The target is GTP pyrophosphokinase, or possibly one domain of it: MSSLERAIALAAQAHAGQVDKGGAPYILHPLRVMLRLTHPEARIVAVLHDVLEDCPITPEQLRGEGFSEEVLAALLALTKVAGEDYPAFIRRAGANPLARQVKLADLAENSDLSRIPEPGAEDLRRLEKYRQATDYLNSLACD

The starting binder is a 113-residue nanobody: QVQLQESGGGLVQAGGSLRLSCAASGNPFAFGAMGWYRQAPGKEREFVAAIFVLGLTYYADSVKGRFTISRDNAKNTVYLQMNSLKPEDTAVYYCASRRLEYWGQGTQVTVSS

Folding the sequences together gives this model.
Amino acid sequence: MSSLERAIALAAQAHAGQVDKGGAPYILHPLRVMLRLTHPEARIVAVLHDVLEDCPITPEQLRGEGFSEEVLAALLALTKVAGEDYPAFIRRAGANPLARQVKLADLAENSDLSRIPEPGAEDLRRLEKYRQATDYLNSLACD
Amino acid sequence: QVQLQESGGGLVQAGGSLRLSCAASGNPFAFGAMGWYRQAPGKEREFVAAIFVLGLTYYADSVKGRFTISRDNAKNTVYLQMNSLKPEDTAVYYCASRRLEYWGQGTQVTVSS
């Protein structure tokens, strides 16, 4: 079974040189998402959640690192597929309990206005989209 | 925008070696992980190898021990050293970045017995 440290090291390699909208190193985002969670496998999924999106590696390579099938399924559930609209993506992520926890943490991080010094109309539209996704995902957790 | 150009393919006898090159231009190459994929006739494109910006590498099981991926960040170039080539390595080889659409011709590698 691969460790959280290996997951962090991989994510740091994957995101090296990337910056976010505010100019900060992109690796800080998955680290902050991870820190919102306490479950060990949820932390691994959180720190890796953009790796399949951003890197030319496959789930097979992650399996070779020793990550569990549960981690891999959650990572796939958090990776958009071609032609999928946002509500469909959110429903698919919500159907996986591990991915749902991570997506809620991801939405919480993406909704943090303190990292957007001058939010415009597009930022506010994204925040409303994130609020709706959060409400939906929380409604599933009552089950 | 990153543009990728593959080179170095050719015809080689089984047991031989080739080195493929992938030159990147446009947005800084050093910001992204790079990989090699290949596609044989009638088969789906398959992963061969990847190299991350800081040097971490991955290989498909079928090429481990025979192929070596490397990068030269000063030249914005990724290499695939292919040793102990087998006829089953015959394919068009594509250089890839996750954030880059590539429609280059690829480079043909043909391994004869």

Numbering runs sequentially along each chain, not by an antibody scheme. The site joins two helical patches of the target, L10/Q13/A14 and Q61/E65, with loop residues A16 and D54 to T58. The binder's CDR2 initially covers much of it, while A33 in CDR1, framework F47 and R98 in CDR3 meet the longer loop.

All structures and effects of edits are inferred by computational prediction, not measured. Each round edits the running best, which is replaced only when a variant improves on it.

## Round 1: F31N/F52H/A96F

Carrying F31N/F52H/A96F, the binder is predicted to bind far worse than the starting design. Its F52 lies against target L10, Q13, A14 and I57, a largely nonpolar patch that may suit histidine poorly. F31 has no steady contact and A96 only grazes target P56, but the variant cannot be placed reliably, so no edit can be singled out.

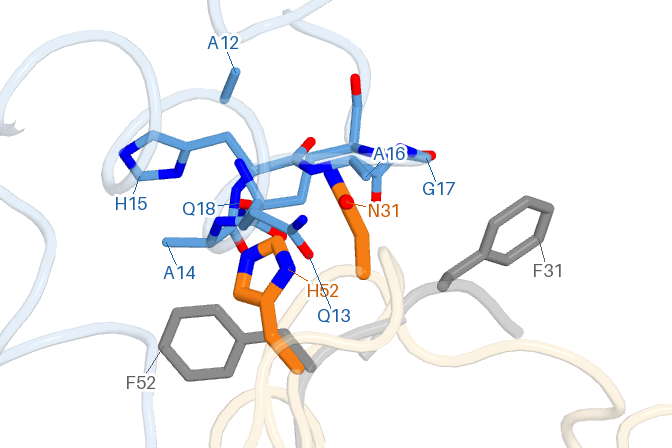
F52H and F31N, overlaid on the earlier pose near target Q13 to G17, with old side chains gray, new ones orange and target residues blue. Dashes in these pictures mark polar contacts in a single prediction; the text counts only contacts that most of the models share.

## Round 2: F31L/L56Y/R98K

The sequence containing F31L/L56Y/R98K is expected to bind much more loosely. In the starting binder, L56 touches target Q13 and R98 touches target D54. Lysine keeps the positive charge but lacks arginine's broad, flat end. With no dependable model of the new complex, the cause remains open.

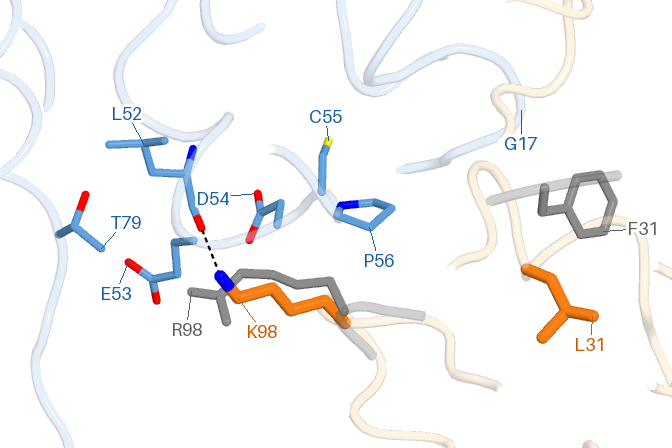
R98K and F31L, shown with target G17 and L52 to P56.

## Round 3: M34I/L54N

The binder with M34I/L54N should bind far less avidly than the running best, and its position becomes uncertain. Asparagine may be too polar to replace L54 against target Q13 and A16. M34 scarcely reaches target P56, though editing it could disturb the nanobody's core.

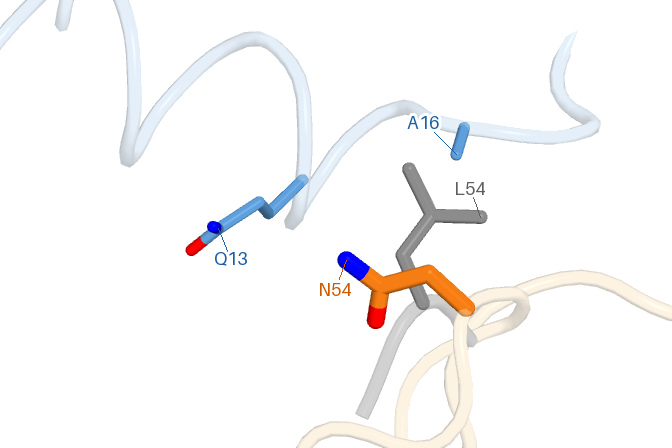
L54N beside target Q13 and A16.

## Round 4: V53T/L56F

The binder bearing V53T/L56F is predicted to stick far worse than the running best. Threonine brings a hydroxyl to where V53 meets the methyl group of target A16, and phenylalanine adds bulk beside target Q13. Either might be unfavorable, but no reliable pose emerges to distinguish them.

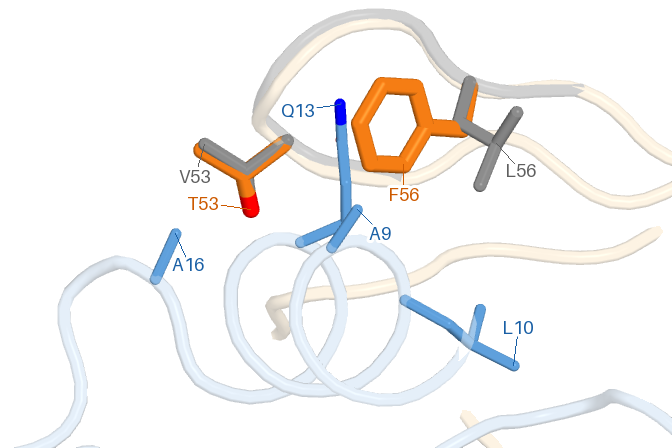
L56F and V53T, overlaid on the earlier pose near target L10, Q13 and A16.

## Round 5: Y58F/Y59F

Versus the running best, Y58F/Y59F binds far better in the prediction, and both edits carry forward. Binder F58 keeps the tyrosine's contacts with target I57, Q61 and E65 but gives up its hydrogen bond to E65, which suggests that the ring matters more than the hydroxyl. Position 59 only brushes target Q61, before and after. Nearby, binder F47 gains target I57 while A33 loses target P56. The interface may have settled differently, but neither edit can be credited alone.

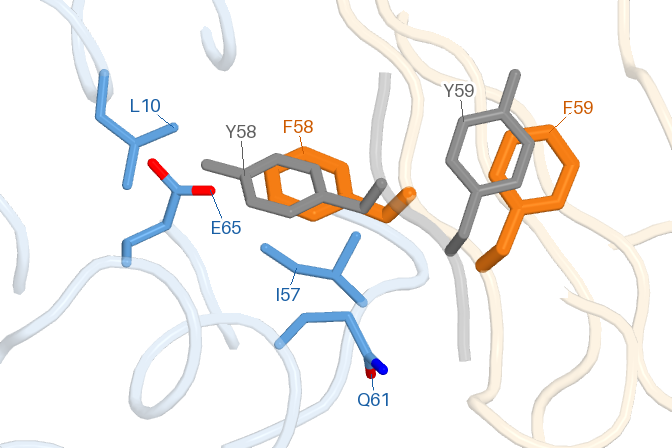
Y58F and Y59F with target L10, I57, Q61 and E65.

## Round 6: F29S/V53P/L56Y

Due to F29S/V53P/L56Y, the modelled interaction is reinforced, and this becomes the running best. Where leucine reached only target Q13, Y56 also meets L10 and E65, with a hydrogen bond to E65 and a backbone hydrogen bond to Q13. P53 adds target A14 to the existing A16 contact and may stiffen CDR2. These gains appear to outweigh two lost contacts, binder position 29 with target V19 and binder F47 with target T58. L56Y was also part of the loss in round 2, so its setting evidently matters.

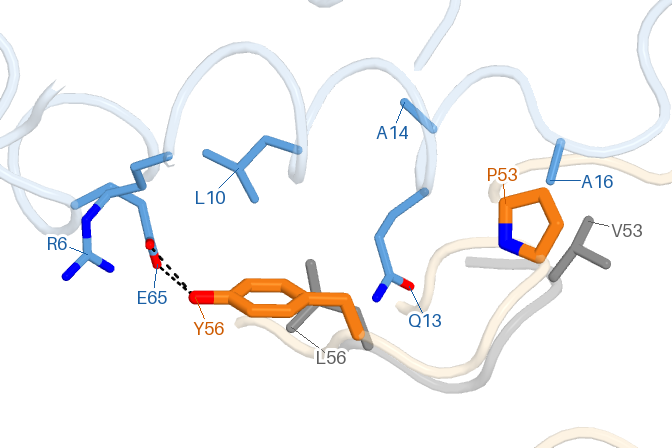
L56Y and V53P with target L10, Q13, A14, A16 and E65.

## Round 7: L54Q/G55S/Y56E

Carrying L54Q/G55S/Y56E, the binder is expected to bind far worse and has no well-defined pose. Glutamate removes the ring from target L10 and could repel target E65. L54 also turns polar, and serine may restrict the turn at G55, which lightly touches target Q13.

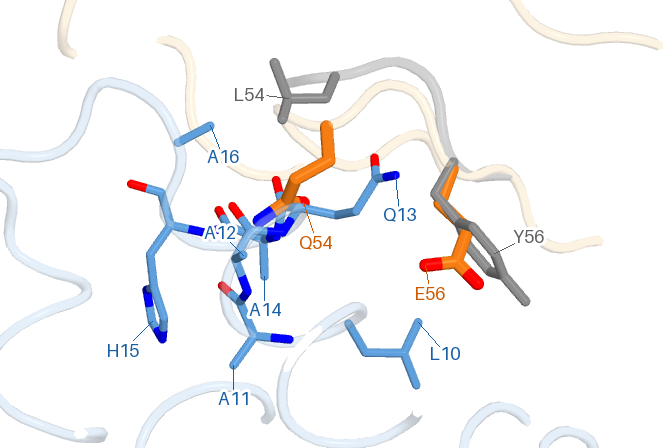
Y56E and L54Q, overlaid on the earlier pose near target L10 to A16.

## Round 8: A33F/S97I

The sequence containing A33F/S97I is predicted to bind much more loosely. Binder A33 already rests against target C55, and S97 skims target P56. Larger side chains could crowd this loop, although the new complex is too uncertain to show a clash.

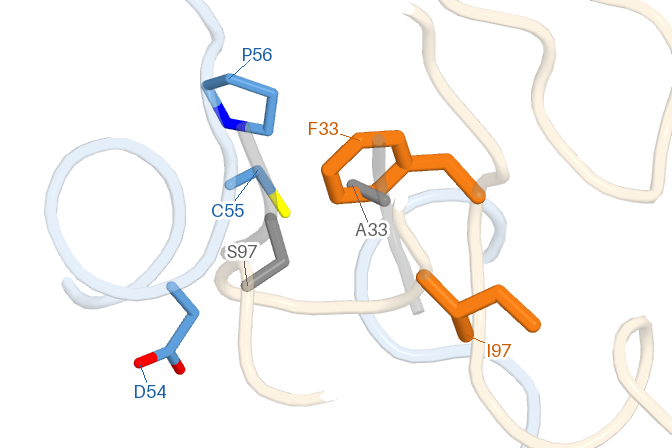
A33F and S97I beside target D54, C55 and P56.

## Round 9: L54I/Y56N/R98I

The binder with L54I/Y56N/R98I should bind far less avidly, with no trustworthy placement. Asparagine is probably too short to span target L10, Q13 and E65 as Y56 does. Isoleucine changes the shape at position 54 and removes the positive charge near target D54 at position 98.

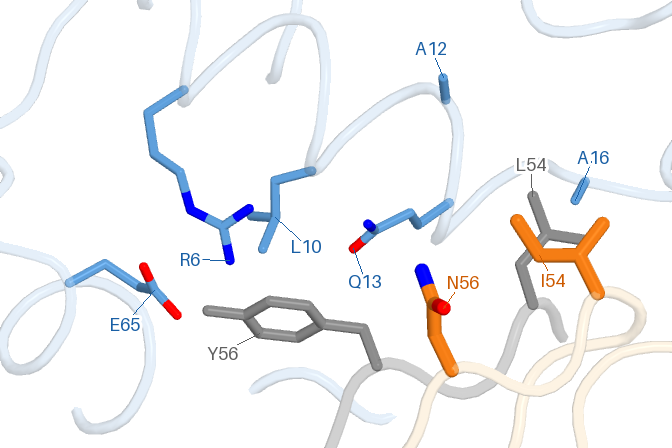
Y56N and L54I with target L10, Q13, A16 and E65.

## Round 10: A30S/F31V/E101G

The binder bearing A30S/F31V/E101G is predicted to stick better, and it becomes the running best. None of these positions holds a steady target contact before or after, so direct contacts do not explain the gain. However, binder R99 now lies against target P56 and T58. The edits may act indirectly, perhaps by letting CDR3 shift.

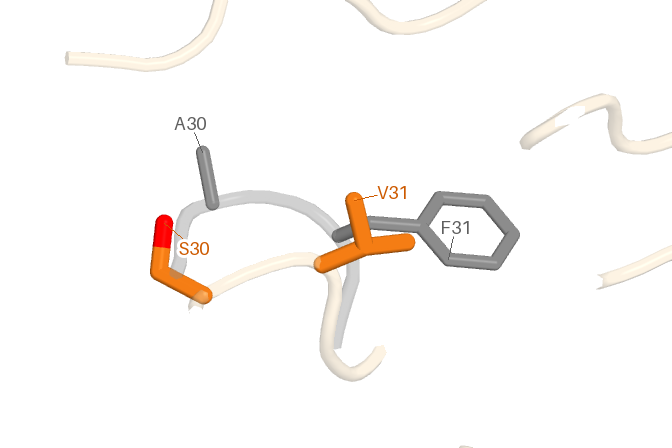
A30S and F31V, with no target residue close enough to be drawn.

## Round 11: F52V/F58Q

Versus the running best, F52V/F58Q is computed to bind far worse, and the pose becomes unreliable. Binder F52 by now touches target C55 as well as L10, Q13, A14 and I57, while F58 covers I57, Q61 and E65. Removing both rings probably strips away much of the nonpolar contact around I57.

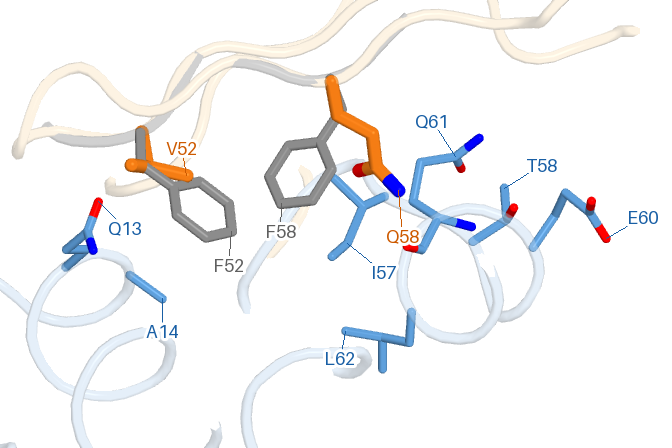
F52V and F58Q, overlaid on the earlier pose near target Q13, A14, I57 and Q61.

## Round 12: S29I/L54Y

Due to S29I/L54Y, the predicted interaction is severely undermined, leaving no clear binding mode. S29 only grazes target G17, whereas L54 sits against target Q13 and A16. Polar, differently branched and aromatic replacements for L54 have all now fared badly. Leucine's shape may be preferred, though each replacement came with other edits.

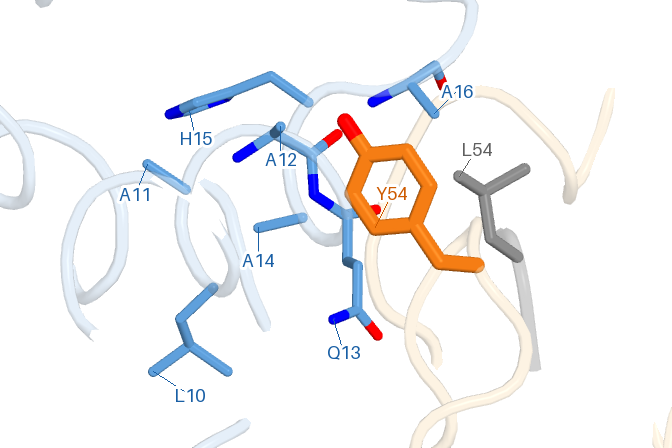
L54Y, overlaid on the earlier pose near target L10 to A16.

## Round 13: F52W/Y56Q/A96M

Carrying F52W/Y56Q/A96M, the binder is predicted to bind far worse and cannot be positioned with confidence. Tryptophan may overfill the space F52 occupies. Glutamine can form hydrogen bonds but has no ring to lay against target L10, and methionine adds bulk near target P56.

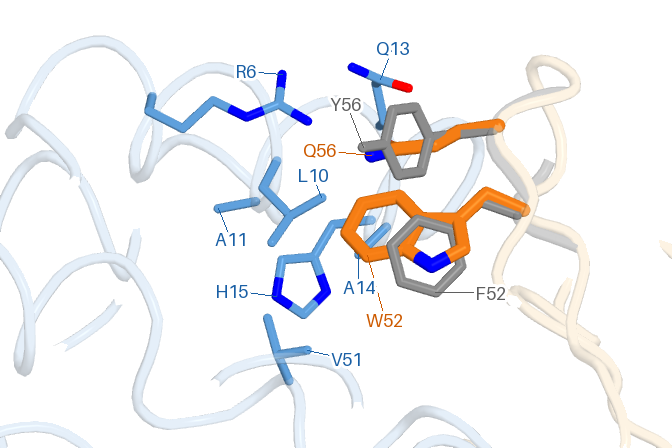
F52W and Y56Q, overlaid on the earlier pose near target L10, Q13 and A14.

## Round 14: P53V/Y56L

The sequence containing P53V/Y56L is expected to bind more loosely. This reverses two edits from round 6. L56 retains only target Q13, losing L10 and E65 along with the hydrogen bond, while V53 loses target A14 and scarcely reaches A16. Binder F52 also loses target C55, and L54 loses target Q13. A new hydrogen bond from binder R99 to the backbone of target L52 does not compensate. The result supports P53 and Y56 as a pair without separating their contributions.

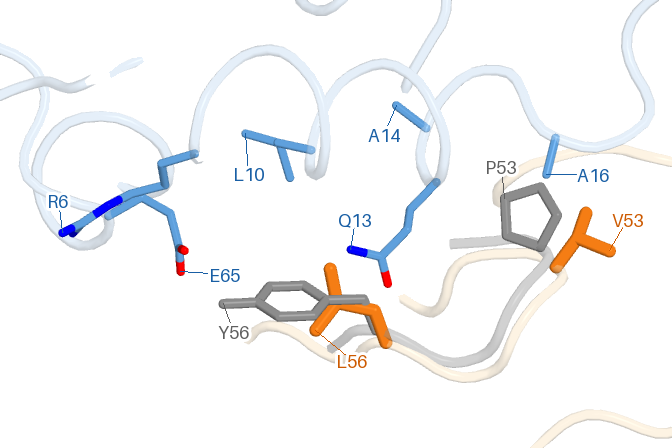
Y56L and P53V with target L10, Q13, A14, A16 and E65.

## Round 15: M34F/A50W/Y56Q

The binder with M34F/A50W/Y56Q should bind far less avidly, and its placement is unresolved. M34 and A50 sit at the margin of target P56, with A50 also near I57. Large rings there may disrupt the fit or the nanobody's fold, and the Y56 ring is again missing.

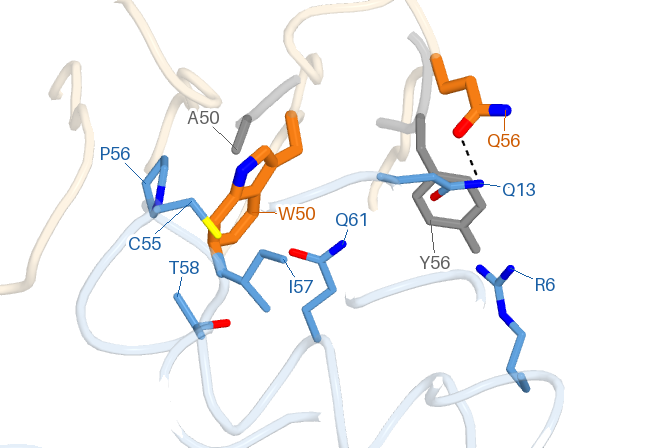
Y56Q and A50W with target Q13 and C55 to T58.

## Round 16: P53G/F58V/A96T

The binder bearing P53G/F58V/A96T is predicted to stick far worse, with no dependable pose. Glycine removes the ring that meets target A14 and A16 and may loosen CDR2. Valine probably cannot cover target I57, Q61 and E65 as F58 does, while threonine enlarges a position that only skims target P56.

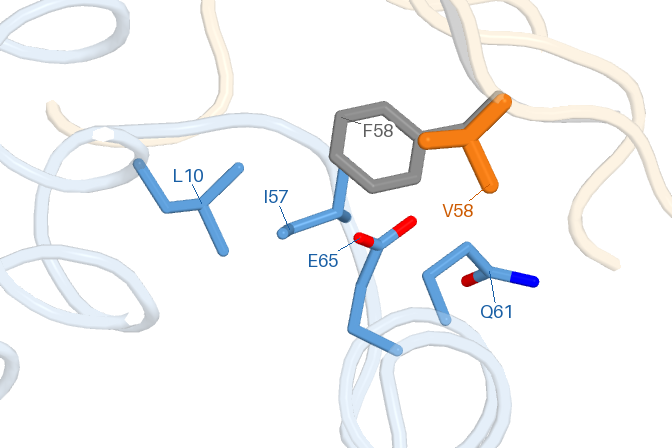
F58V, overlaid on the earlier pose near target L10, I57, Q61 and E65.

## Round 17: R98E/R99F

Versus the running best, R98E/R99F is expected to bind far worse, and no convincing complex forms in the model. R98 now only skirts target E53 to P56, but glutamate there could be repelled by E53 and D54. R99 lies along target P56 and T58 and makes a backbone-to-backbone hydrogen bond with C55. Phenylalanine could keep that bond in principle, but its rigid ring may not fit.

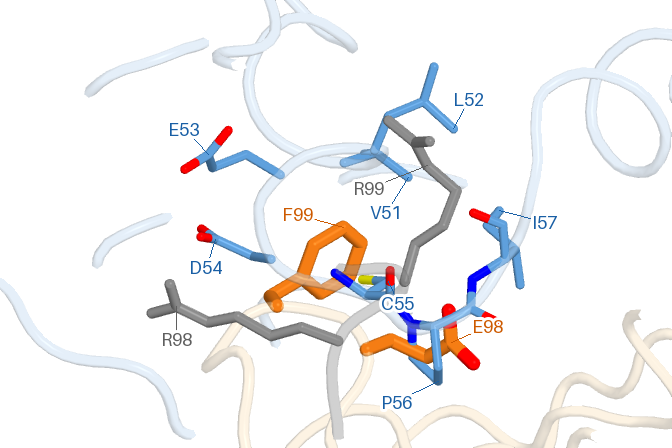
R99F and R98E, overlaid on the earlier pose near target E53 to I57.

## Round 18: A33M/Y56L/L100M

Due to A33M/Y56L/L100M, the modelled interaction is greatly weakened and the pose is uncertain. Y56L accompanied a smaller loss in round 14, so the other edits may add to the damage. Methionine at position 33 could crowd target C55, whereas L100 hardly reaches target K80.

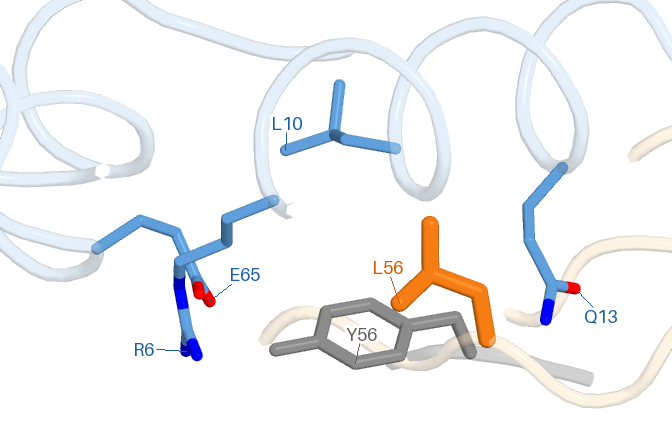
Y56L with target R6, L10, Q13 and E65.

## What the target asks of a binder

The best design overall comes from round 10 and carries F29S/A30S/F31V/V53P/L56Y/Y58F/Y59F/E101G. It has a confidently modelled interface and is predicted to bind far better than the start.

Its sequence is: QVQLQESGGGLVQAGGSLRLSCAASGNPSSVGAMGWYRQAPGKEREFVAAIFPLGYTFFADSVKGRFTISRDNAKNTVYLQMNSLKPEDTAVYYCASRRLGYWGQGTQVTVSS

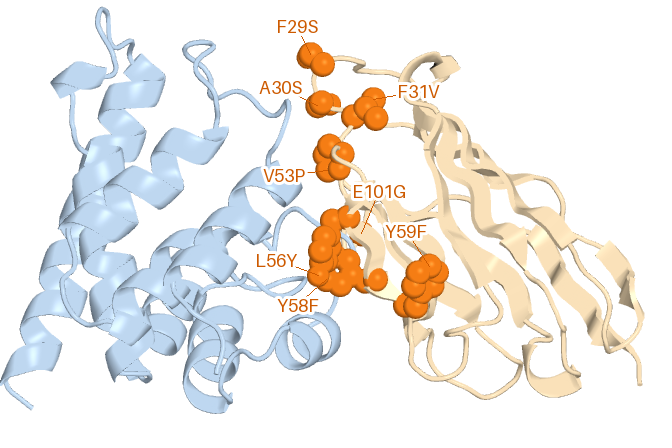
The whole final complex, with the target pale blue, the binder pale orange and side chains that differ from the start as orange spheres.

The predictions favor an aromatic CDR2. Phenylalanine at binder position 52 covers target L10, Q13, A14, C55 and I57, and another at 58 covers I57, Q61 and E65. Tyrosine at 56 combines a ring against target L10 and Q13 with a hydrogen bond to E65. Proline at 53 and leucine at 54 supply compact nonpolar surfaces around target A16.

Along the target's C55 to T58 loop, the predictions favor a small alanine at binder position 33 and arginine at 99. Two framework aromatics complete the interface: F47 meets target I57 and Q61, and Y37 meets P56 and T58 while hydrogen bonding to the P56 backbone.

They disfavor replacing F52 or L54, removing the rings at 56 or 58, adding bulk at 33, 50 or 96, and placing acidic side chains near target E53, D54 or E65. Because every round combines edits, these preferences for individual positions remain inferences.